Designing a minibinder against Diabrotica Cu-Zn superoxide dismutase

A loop phenylalanine was the most distinctive residue of this site on the Cu-Zn superoxide dismutase of Diabrotica. Together with a nearby valine, it offered a hydrophobic patch to a 67-residue minibinder that lay against the enzyme with two helices.

Target sequence: MIKIALCAAILAIAYAEEGTVYLFDPTGKSGVSGNVRFLKLPNGINVVGEIRGLTPGKHGFHIHQEGNISPSCLAAGGHFNPFAKHHGGPDDADRHVGDLGNIEADKNGVALIDFHDNKISFEGKTSIFGRSVVVHEKVDDLGKGGHPDSLKTGNAGGRLACGVVGVVSVML

Starting binder: SKEEEFIRNLILTAFFLLPRYRYEGREAIEEAGGEPTEEAIQAFVATQSDKFRSDAKANIEQFRAAQ

Structure prediction before any mutation:
């Protein structure tokens, strides 16, 4: 009994049911901030939240490889791309795992976020935990912009705010 | 406080990442043509854990400066 309980505790796999990110501008200059939650579903993840302080219109919204927001979100690195694909839109077969497309800010600078994605996950090679979410200055052209950077970054420009995806709760 | 919650979230996430670091270590070693011994995997895990800790320190400093 004690050996079995000890082995079960050692082999217990924590299952995250919810992730969270607090996005802010590490430089303080953009005035952009927000909160986004990641809710585990049987067939993907719902991404739900709000980002404020944006210029009206579309802004690139991506998961980046590294969980480092310094100095101005630059240490977050490139898009999370574990399968070595090109940049695309969220509905493209050829996309980075981190390619979540655009969010849209209203006239008050508020982007409400509520979409489903089936490429990101909480486990394995596509796990987003410990990585960064970055909201960008410009619209993501979804790999279709004809710009030199379209297949790499979507030509979405600078990084306005970012945060590290963390675990909210676990099931043991 | 918001800072305590921020730090607690980083700590919880660090523990959750350990199985991923082992998985990534096994794959990295095999891709390099090596044998994924427990010693080699644990060396990779130690490196990734040190990186996460260093990144977390930088992130906490950025969070504090932005408050």
């Amino acid at each position: 009994m004690i050996k079995i309980a000890l082995c079960a505790a050692i082999l217990a796999i924590a299952y995250a049911e919810e992730g969270t990110v607090y996005l802010f501008d590490p430089t303080g200059k953009s005035g952009v901030s927000g909160n986004v939650r990641f809710l585990k579903l049987p067939n993907g993840i719902n991404v739900v939240g709000e980002i404020r302080g944006l210029t009206p219109g579309k802004h690139g919204f991506h998961i980046h490889q590294e969980g480092n927001i310094s100095p101005s979100c630059l240490a977050a690195g490139g898009h999370f791309n574990p399968f070595a694909k090109h940049h695309g839109g969220p509905d493209d077969a050829d996309r980075h795992v981190g390619d979540l497309g655009n969010i849209e800010a209203d006239k008050n600078g508020v982007a409400l976020i509520d979409f489903h994605d089936n490429k990101i996950s909480f486990e394995g090679k596509t796990s987003i935990f410990g990585r960064s979410v970055v909201v960008h200055e410009k619209v993501d052209d979804l790999g279709k912009g004809g710009h030199p950077d379209s297949l790499k970054t979507g030509n979405a420009g600078g990084r306005l705010a970012c945060g590290v995806v963390g675990v909210v709760s676990v099931m043991l | 406080s918001k800072e305590e919650e921020f730090i607690r979230n980083l700590i919880l996430t660090a523990f959750f990442l350990l199985p991923r670091y082992r998985y990534e270590g096994r794959e990295a070693i095999e891709e390099a043509g090596g044998e994924p011994t427990e010693e080699a995997i644990q060396a990779f895990v130690a490196t990734q854990s040190d990186k996460f800790r260093s990144d977390a320190k930088a992130n906490i400093e950025q969070f504090r400066a932005a408050q």

All structures and outcomes described here came from computation, and none was measured in an experiment.

The patch, target F129 and V167, met the binder's first helix. The second helix ran along the target loop from E66 to S70 and reached target Y22 and F24. Each round made several replacements in the current lead, the best design up to that point. Residues below belong to the binder unless identified as the target's.

Round 1 tried K51E+N59D+A66V on the second helix. K51 had formed a salt bridge with target E66, N59 had hydrogen-bonded to the backbone of target G67 and I69, and A66 had rested on target F24. Predicted affinity fell sharply, and the variant could not be placed reliably. Reversing a paired charge and removing an amide hydrogen-bond donor were both plausible causes.

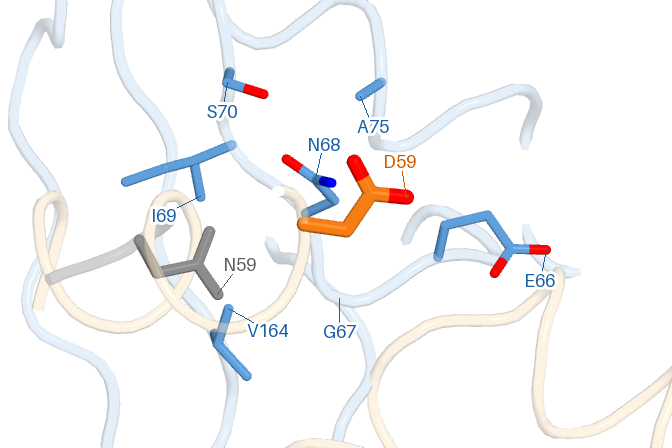
N59D is overlaid on the earlier pose near target G67, N68 and I69, with the old side chain gray, the new one orange and target residues blue. Each close-up shows one of several predicted models, with close polar atoms joined by dashes; the text follows the consensus of the predictions, so the two can differ.

Round 2 applied L12I+D55L to the starting design, where L12 touched target V167 and D55 hydrogen-bonded to target N68, close to the like charge of target E66. Computed binding went far down. Both new side chains still touched their partners, but leucine could not supply the hydrogen bond. The K51 salt bridge and the bond from N9 to the backbone of target V167 also disappeared, suggesting that lost polar contacts outweighed any relief from repulsion.

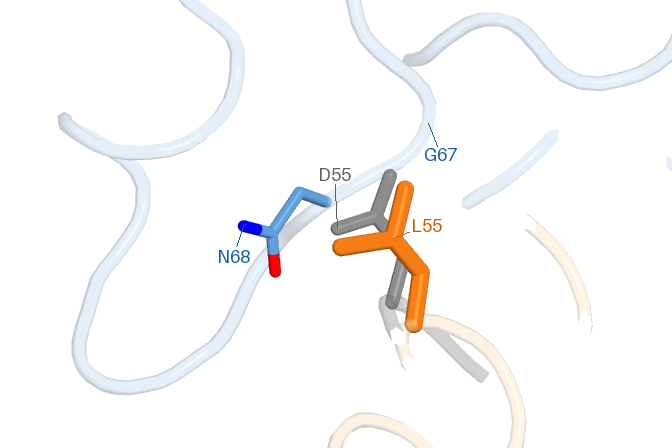
D55L is shown beside target G67 and N68.

In round 3, F16V+D55A changed the same aspartate along with a first-helix ring that lay against target A14, A16, F129 and V167. Predicted affinity was lower. V16 touched target I13 and V167, but both it and L17 were out of contact with target F129, and A55 made no hydrogen bond. Either replacement could have been responsible.

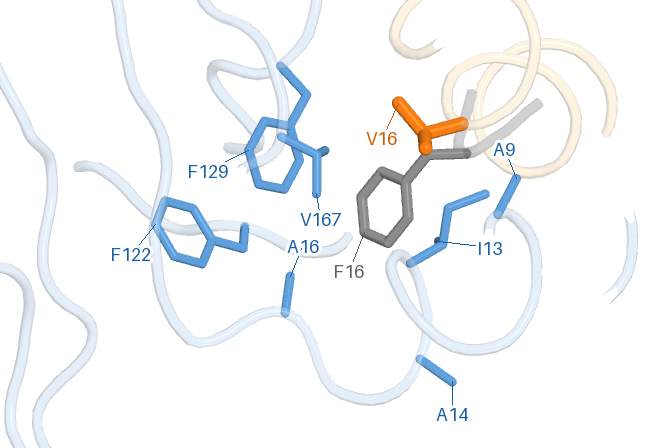
F16V is shown among target I13, A14, A16, F129 and V167.

Round 4 introduced Q62E+F63Q near the end of the second helix. Q62 had nestled against target P26, I69 and S70, and F63 against the target strand residues Y22 and F24. The pair was expected to hurt badly, and no dependable complex emerged. Glutamine was probably a poor substitute for a ring between aromatic neighbours, though the added charge may also have mattered.

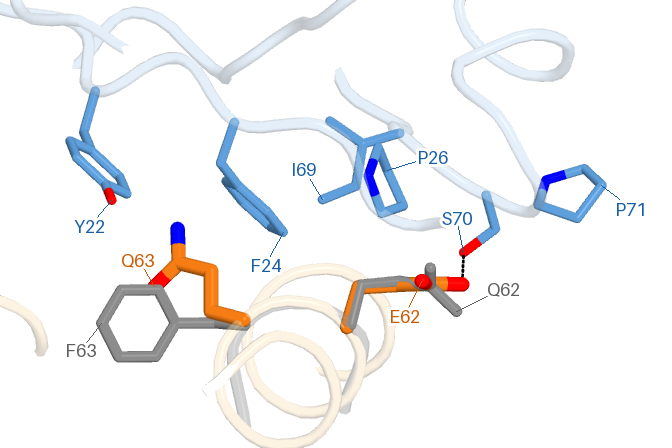
Q62E+F63Q is shown with target Y22, F24, P26, I69 and S70.

Round 5, T13S+D55V+N59Q, altered three hydrogen-bonding residues. T13 had touched target G166 and bonded to the backbone of target V167, while D55 and N59 had held the target loop from G67 to I69. Computed binding went down steeply. With no trustworthy pose, the cause remained uncertain, but even a conservative change in length, such as asparagine to glutamine, can misplace a hydrogen bond.

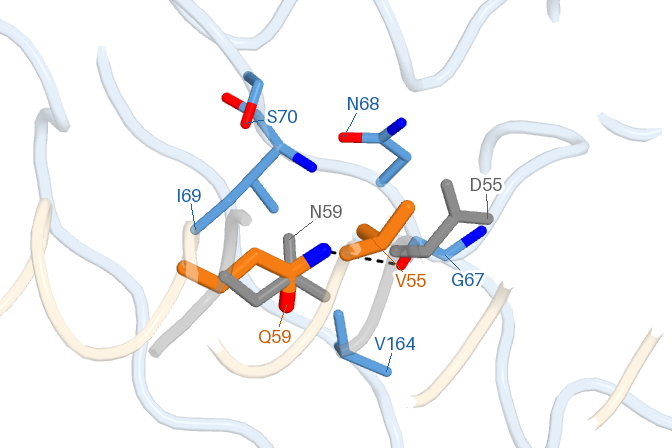
N59Q+D55V is shown along target G67, N68, I69 and S70.

Round 6 tested P19E+A58L. P19, in the first helix, had no lasting target contact, and A58 only grazed target N68 and S70. Predicted affinity rose, and this variant became the current lead. Neither new residue gained contacts, but F15 now reached target A9 and F16 added target A12 and I13, while N9 lost its bond to target V167. Removing a proline may have made the helix more regular, although its effect was not separated from that of leucine.

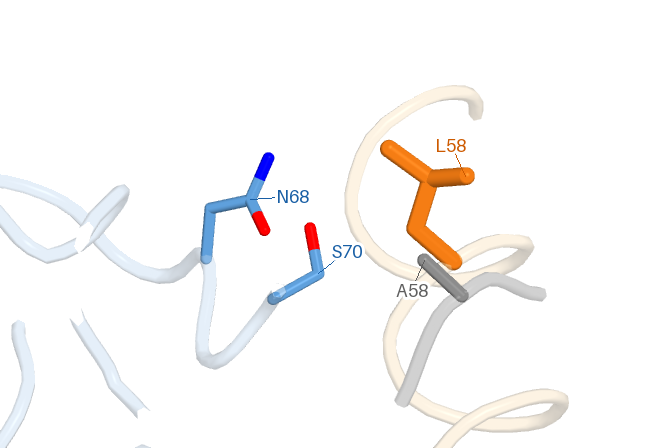
A58L is shown next to target N68 and S70.

Round 7 made F16H+Y23D in this new lead. F16 had contacted target A12, I13, A16, F129 and V167, and Y23 had leaned on target G124 and K125. Computed binding was essentially unchanged, so the current lead stayed. H16 kept only target F129 and V167, D23 had no steady partner, and R20 gained a hydrogen bond to the backbone of target S127. Perhaps that bond compensated, or the lost contacts were worth little.

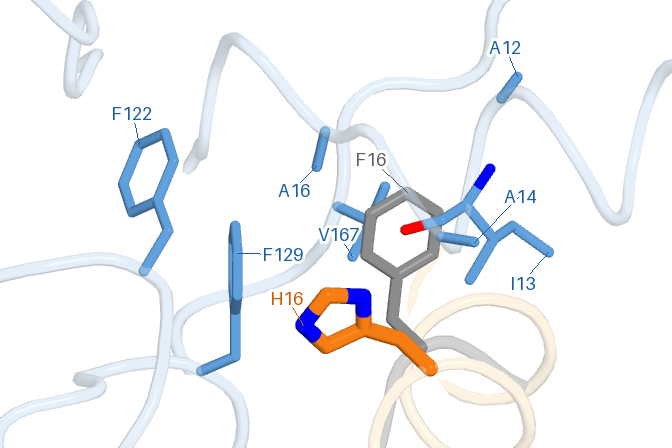
F16H is shown among target A12, I13, A16, F129 and V167.

Round 8 brought L12K+D55Y. L12 had lain against target A12, V167 and S169, and D55 had bonded to target N68. Predicted affinity was much lower. The binder shifted, K12 found no stable contact, and Y55 touched target G67 and N68 without the hydrogen bond. A charge on a largely nonpolar surface and a bulky ring against the loop were both likely liabilities.

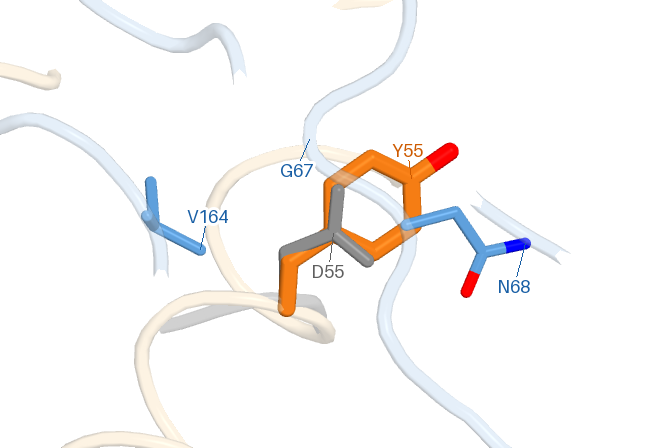
D55Y is shown near target G67, N68 and V164, with the old binder overlaid on the new pose.

In round 9 the replacements were R20Y+N59Y. R20 had touched target S127 and R131 and bonded to the backbone of target F129, while N59 had bonded to target G67 and I69. Predicted affinity fell a long way, leaving no credible bound arrangement. The tyrosines presumably could not reproduce the backbone hydrogen bonds on either helix.

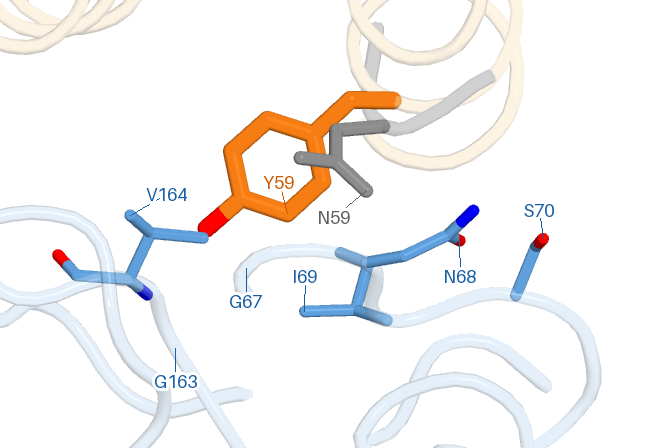
N59Y is overlaid on the earlier pose near target G67, N68, I69 and V164.

Round 10 combined F16L+Q62H, changing the ring on the hydrophobic patch and the glutamine beside target P26, I69 and S70. Computed binding went down. L16 retained target I13, F129 and V167, while H62 added target F24, target P71 and a hydrogen bond to target S70. R20 and Y23 lost target S127 and G124, respectively. The contacts gave no clear explanation, and a new hydrogen bond evidently did not guarantee a better design.

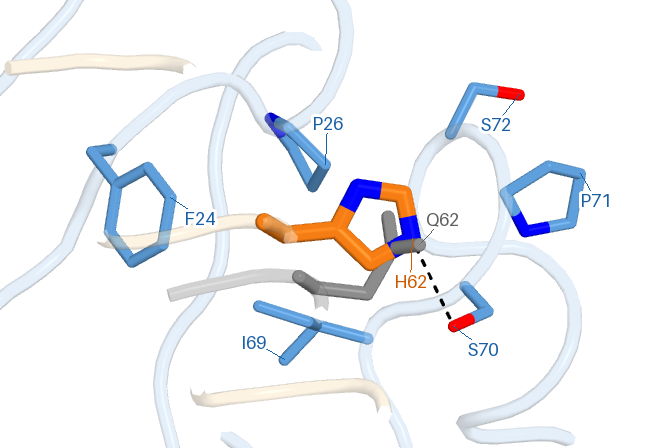
Q62H is shown with target F24, P26, I69, S70 and P71.

Round 11, F16N+L58A, put an amide on the hydrophobic patch and restored alanine where L58 brushed target N68 and S70. This combination was expected to hurt. N16 kept target F129 and V167, just as histidine had without a net penalty. That hinted at some value in L58, but asparagine could equally have caused the decline.

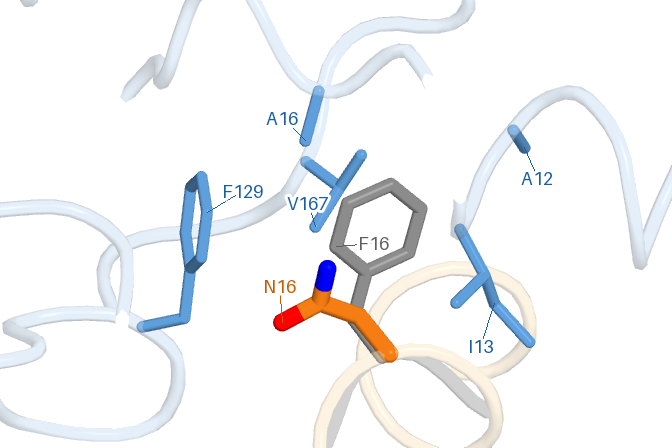
F16N is shown among target A12, I13, A16, F129 and V167.

Round 12 examined L18P+D55V. L18 had no persistent target partner, whereas D55 bonded to target N68. A large fall in predicted affinity followed. V55 touched target N68 without bonding to it, and the K51 salt bridge vanished, as it had in round 2. Proline may also have distorted the first helix.

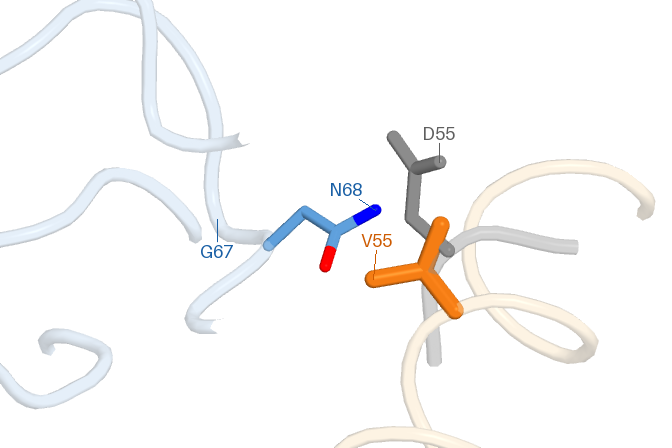
D55V is shown beside target G67 and N68.

Round 13 paired R8S+F63Q. R8, in the first helix, had only skimmed target S169 and M171, while F63 had sat against target Y22 and F24. Computed binding went down heavily, and the binder's position was unresolved. Both variants carrying F63Q had now behaved this way, which implicated the lost aromatic contact without isolating it.

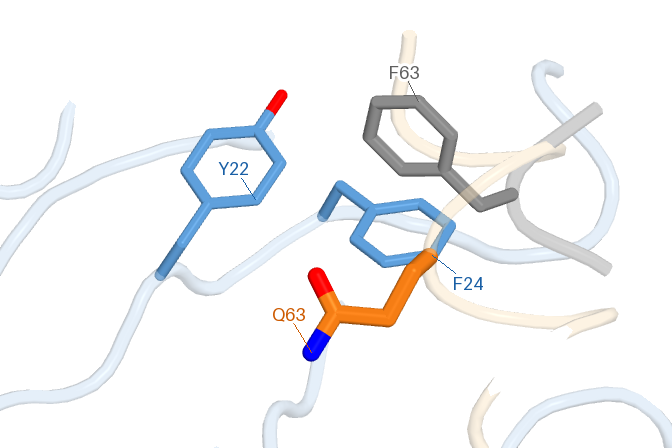
F63Q is overlaid on the earlier pose beside target Y22 and F24.

In round 14, K51Y+Q62L replaced the lysine paired with target E66 and the glutamine against target P26, I69 and S70. Predicted affinity was far lower. L62 kept the same neighbours, but Y51 made no steady contact, and several first-helix contacts were lost. The missing salt bridge seemed the likeliest cause, consistent with round 1.

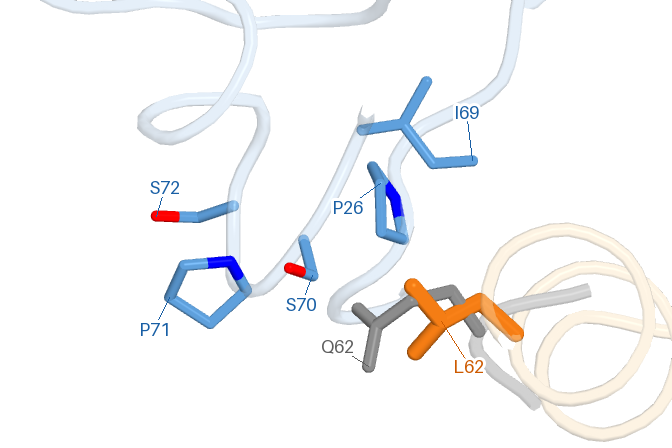
Q62L is shown with target P26, I69 and S70.

Round 15 made L12Y+F16V, still on the round 6 design. Both old residues had touched target A12 and V167, with L12 also reaching target S169 and F16 reaching target I13, A16 and F129. Computed binding went up, and both replacements entered the current lead. Y12 met target V168, V16 contacted target I13, F129 and V167, and T13 lost its hydrogen bond. These contacts did not readily explain the gain. Unlike in round 3, however, valine kept target F129 and D55 was intact, so the earlier decline may have reflected its context.

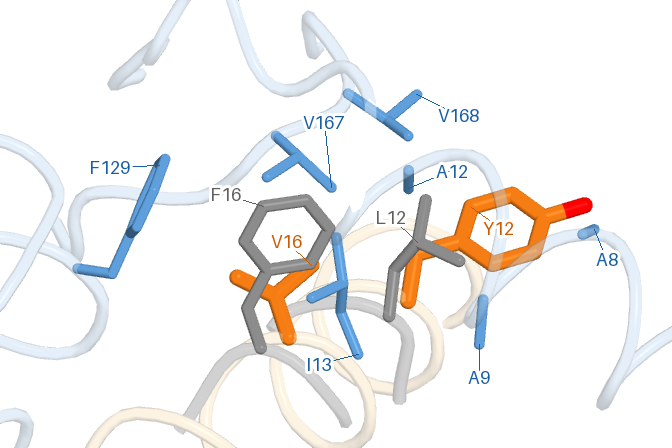
F16V+L12Y is shown with target A12, I13, F129, V167 and V168.

Round 16 tried V16Y+E27H, changing that valine on the patch and a first-helix glutamate that formed a salt bridge with target K125. Predicted affinity fell. Y16 added target A16 and a hydrogen bond to the backbone of target F122, but both H27 and Y23 were out of contact with target K125. Losing hold of that lysine may have outweighed what tyrosine added.

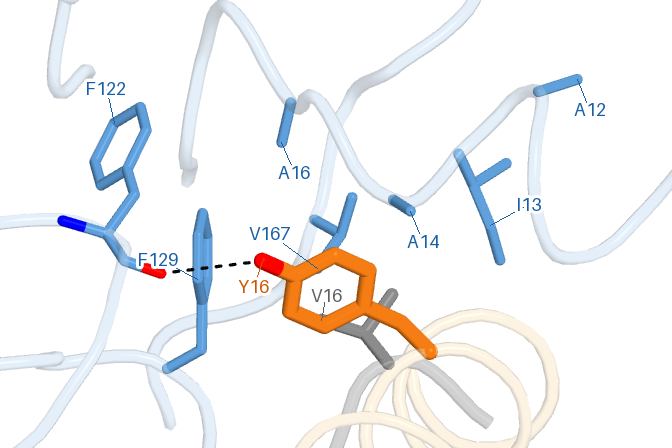
V16Y is shown among target I13, A16, F122, F129 and V167.

Round 17 applied N9R+Y12L+F15L to the round 15 design. N9 and Y12 had both touched target V168, N9 also bonding to its backbone, and F15 had grazed target I13. Predicted affinity was higher, and the variant became the current lead. In a shifted pose, R9 lay against target V168, L12 met target V168 and V170, and L15 brushed target A14 and V170. R8 and T13 gained bonds to the backbone of target V168 and V167, respectively, and V16 reached target Y15. A better fit along the target's C-terminal segment was a plausible reason, though no single replacement could be credited.

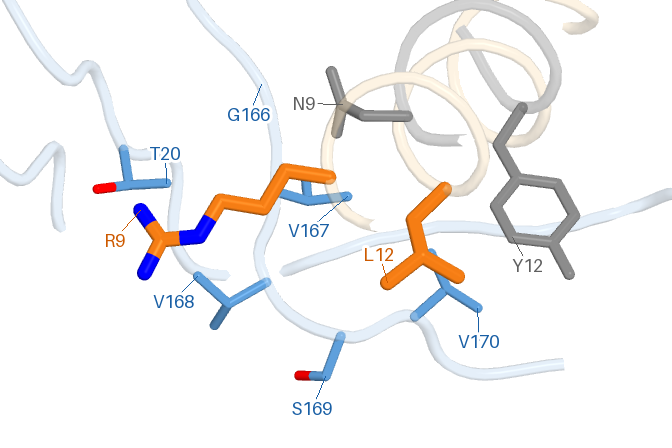
N9R+Y12L is shown along target G166, V167, V168, S169 and V170.

The round 17 design was the best overall, with predicted affinity far higher than at the start. It carried N9R+F15L+F16V+P19E+A58L, position 12 having returned to leucine.

Final binder: SKEEEFIRRLILTALVLLERYRYEGREAIEEAGGEPTEEAIQAFVATQSDKFRSDAKLNIEQFRAAQ

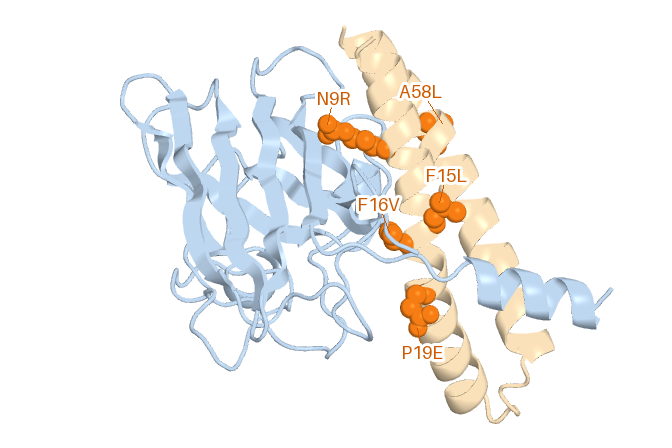
The final complex is shown with the target pale blue, the binder pale orange and the side chains that differ from the start as orange spheres.

On the second helix, the predictions favored keeping specific partners: lysine at 51 for target E66, aspartate at 55 for target N68, asparagine at 59 for the backbone of target G67 and I69, glutamine at 62 beside target P26, and phenylalanine at 63 for target Y22 and F24. Every variant that altered one of these had lower predicted affinity, although each also carried other replacements.

On the first helix, the predictions allowed more freedom. They favored a combination with modest hydrophobic side chains, L12 on target V168 and V170, V16 on target F129 and V167, and L17 on target F129. Around these, R8, T13 and R20 bonded to the target backbone, while E24 and E27 paired with target R131 and K125. The changes they argued against were broken salt bridges, nonpolar or bulky substitutes for the polar residues at 55 and 59, loss of the ring at 63, and, more tentatively, lysine at 12 or proline within the first helix.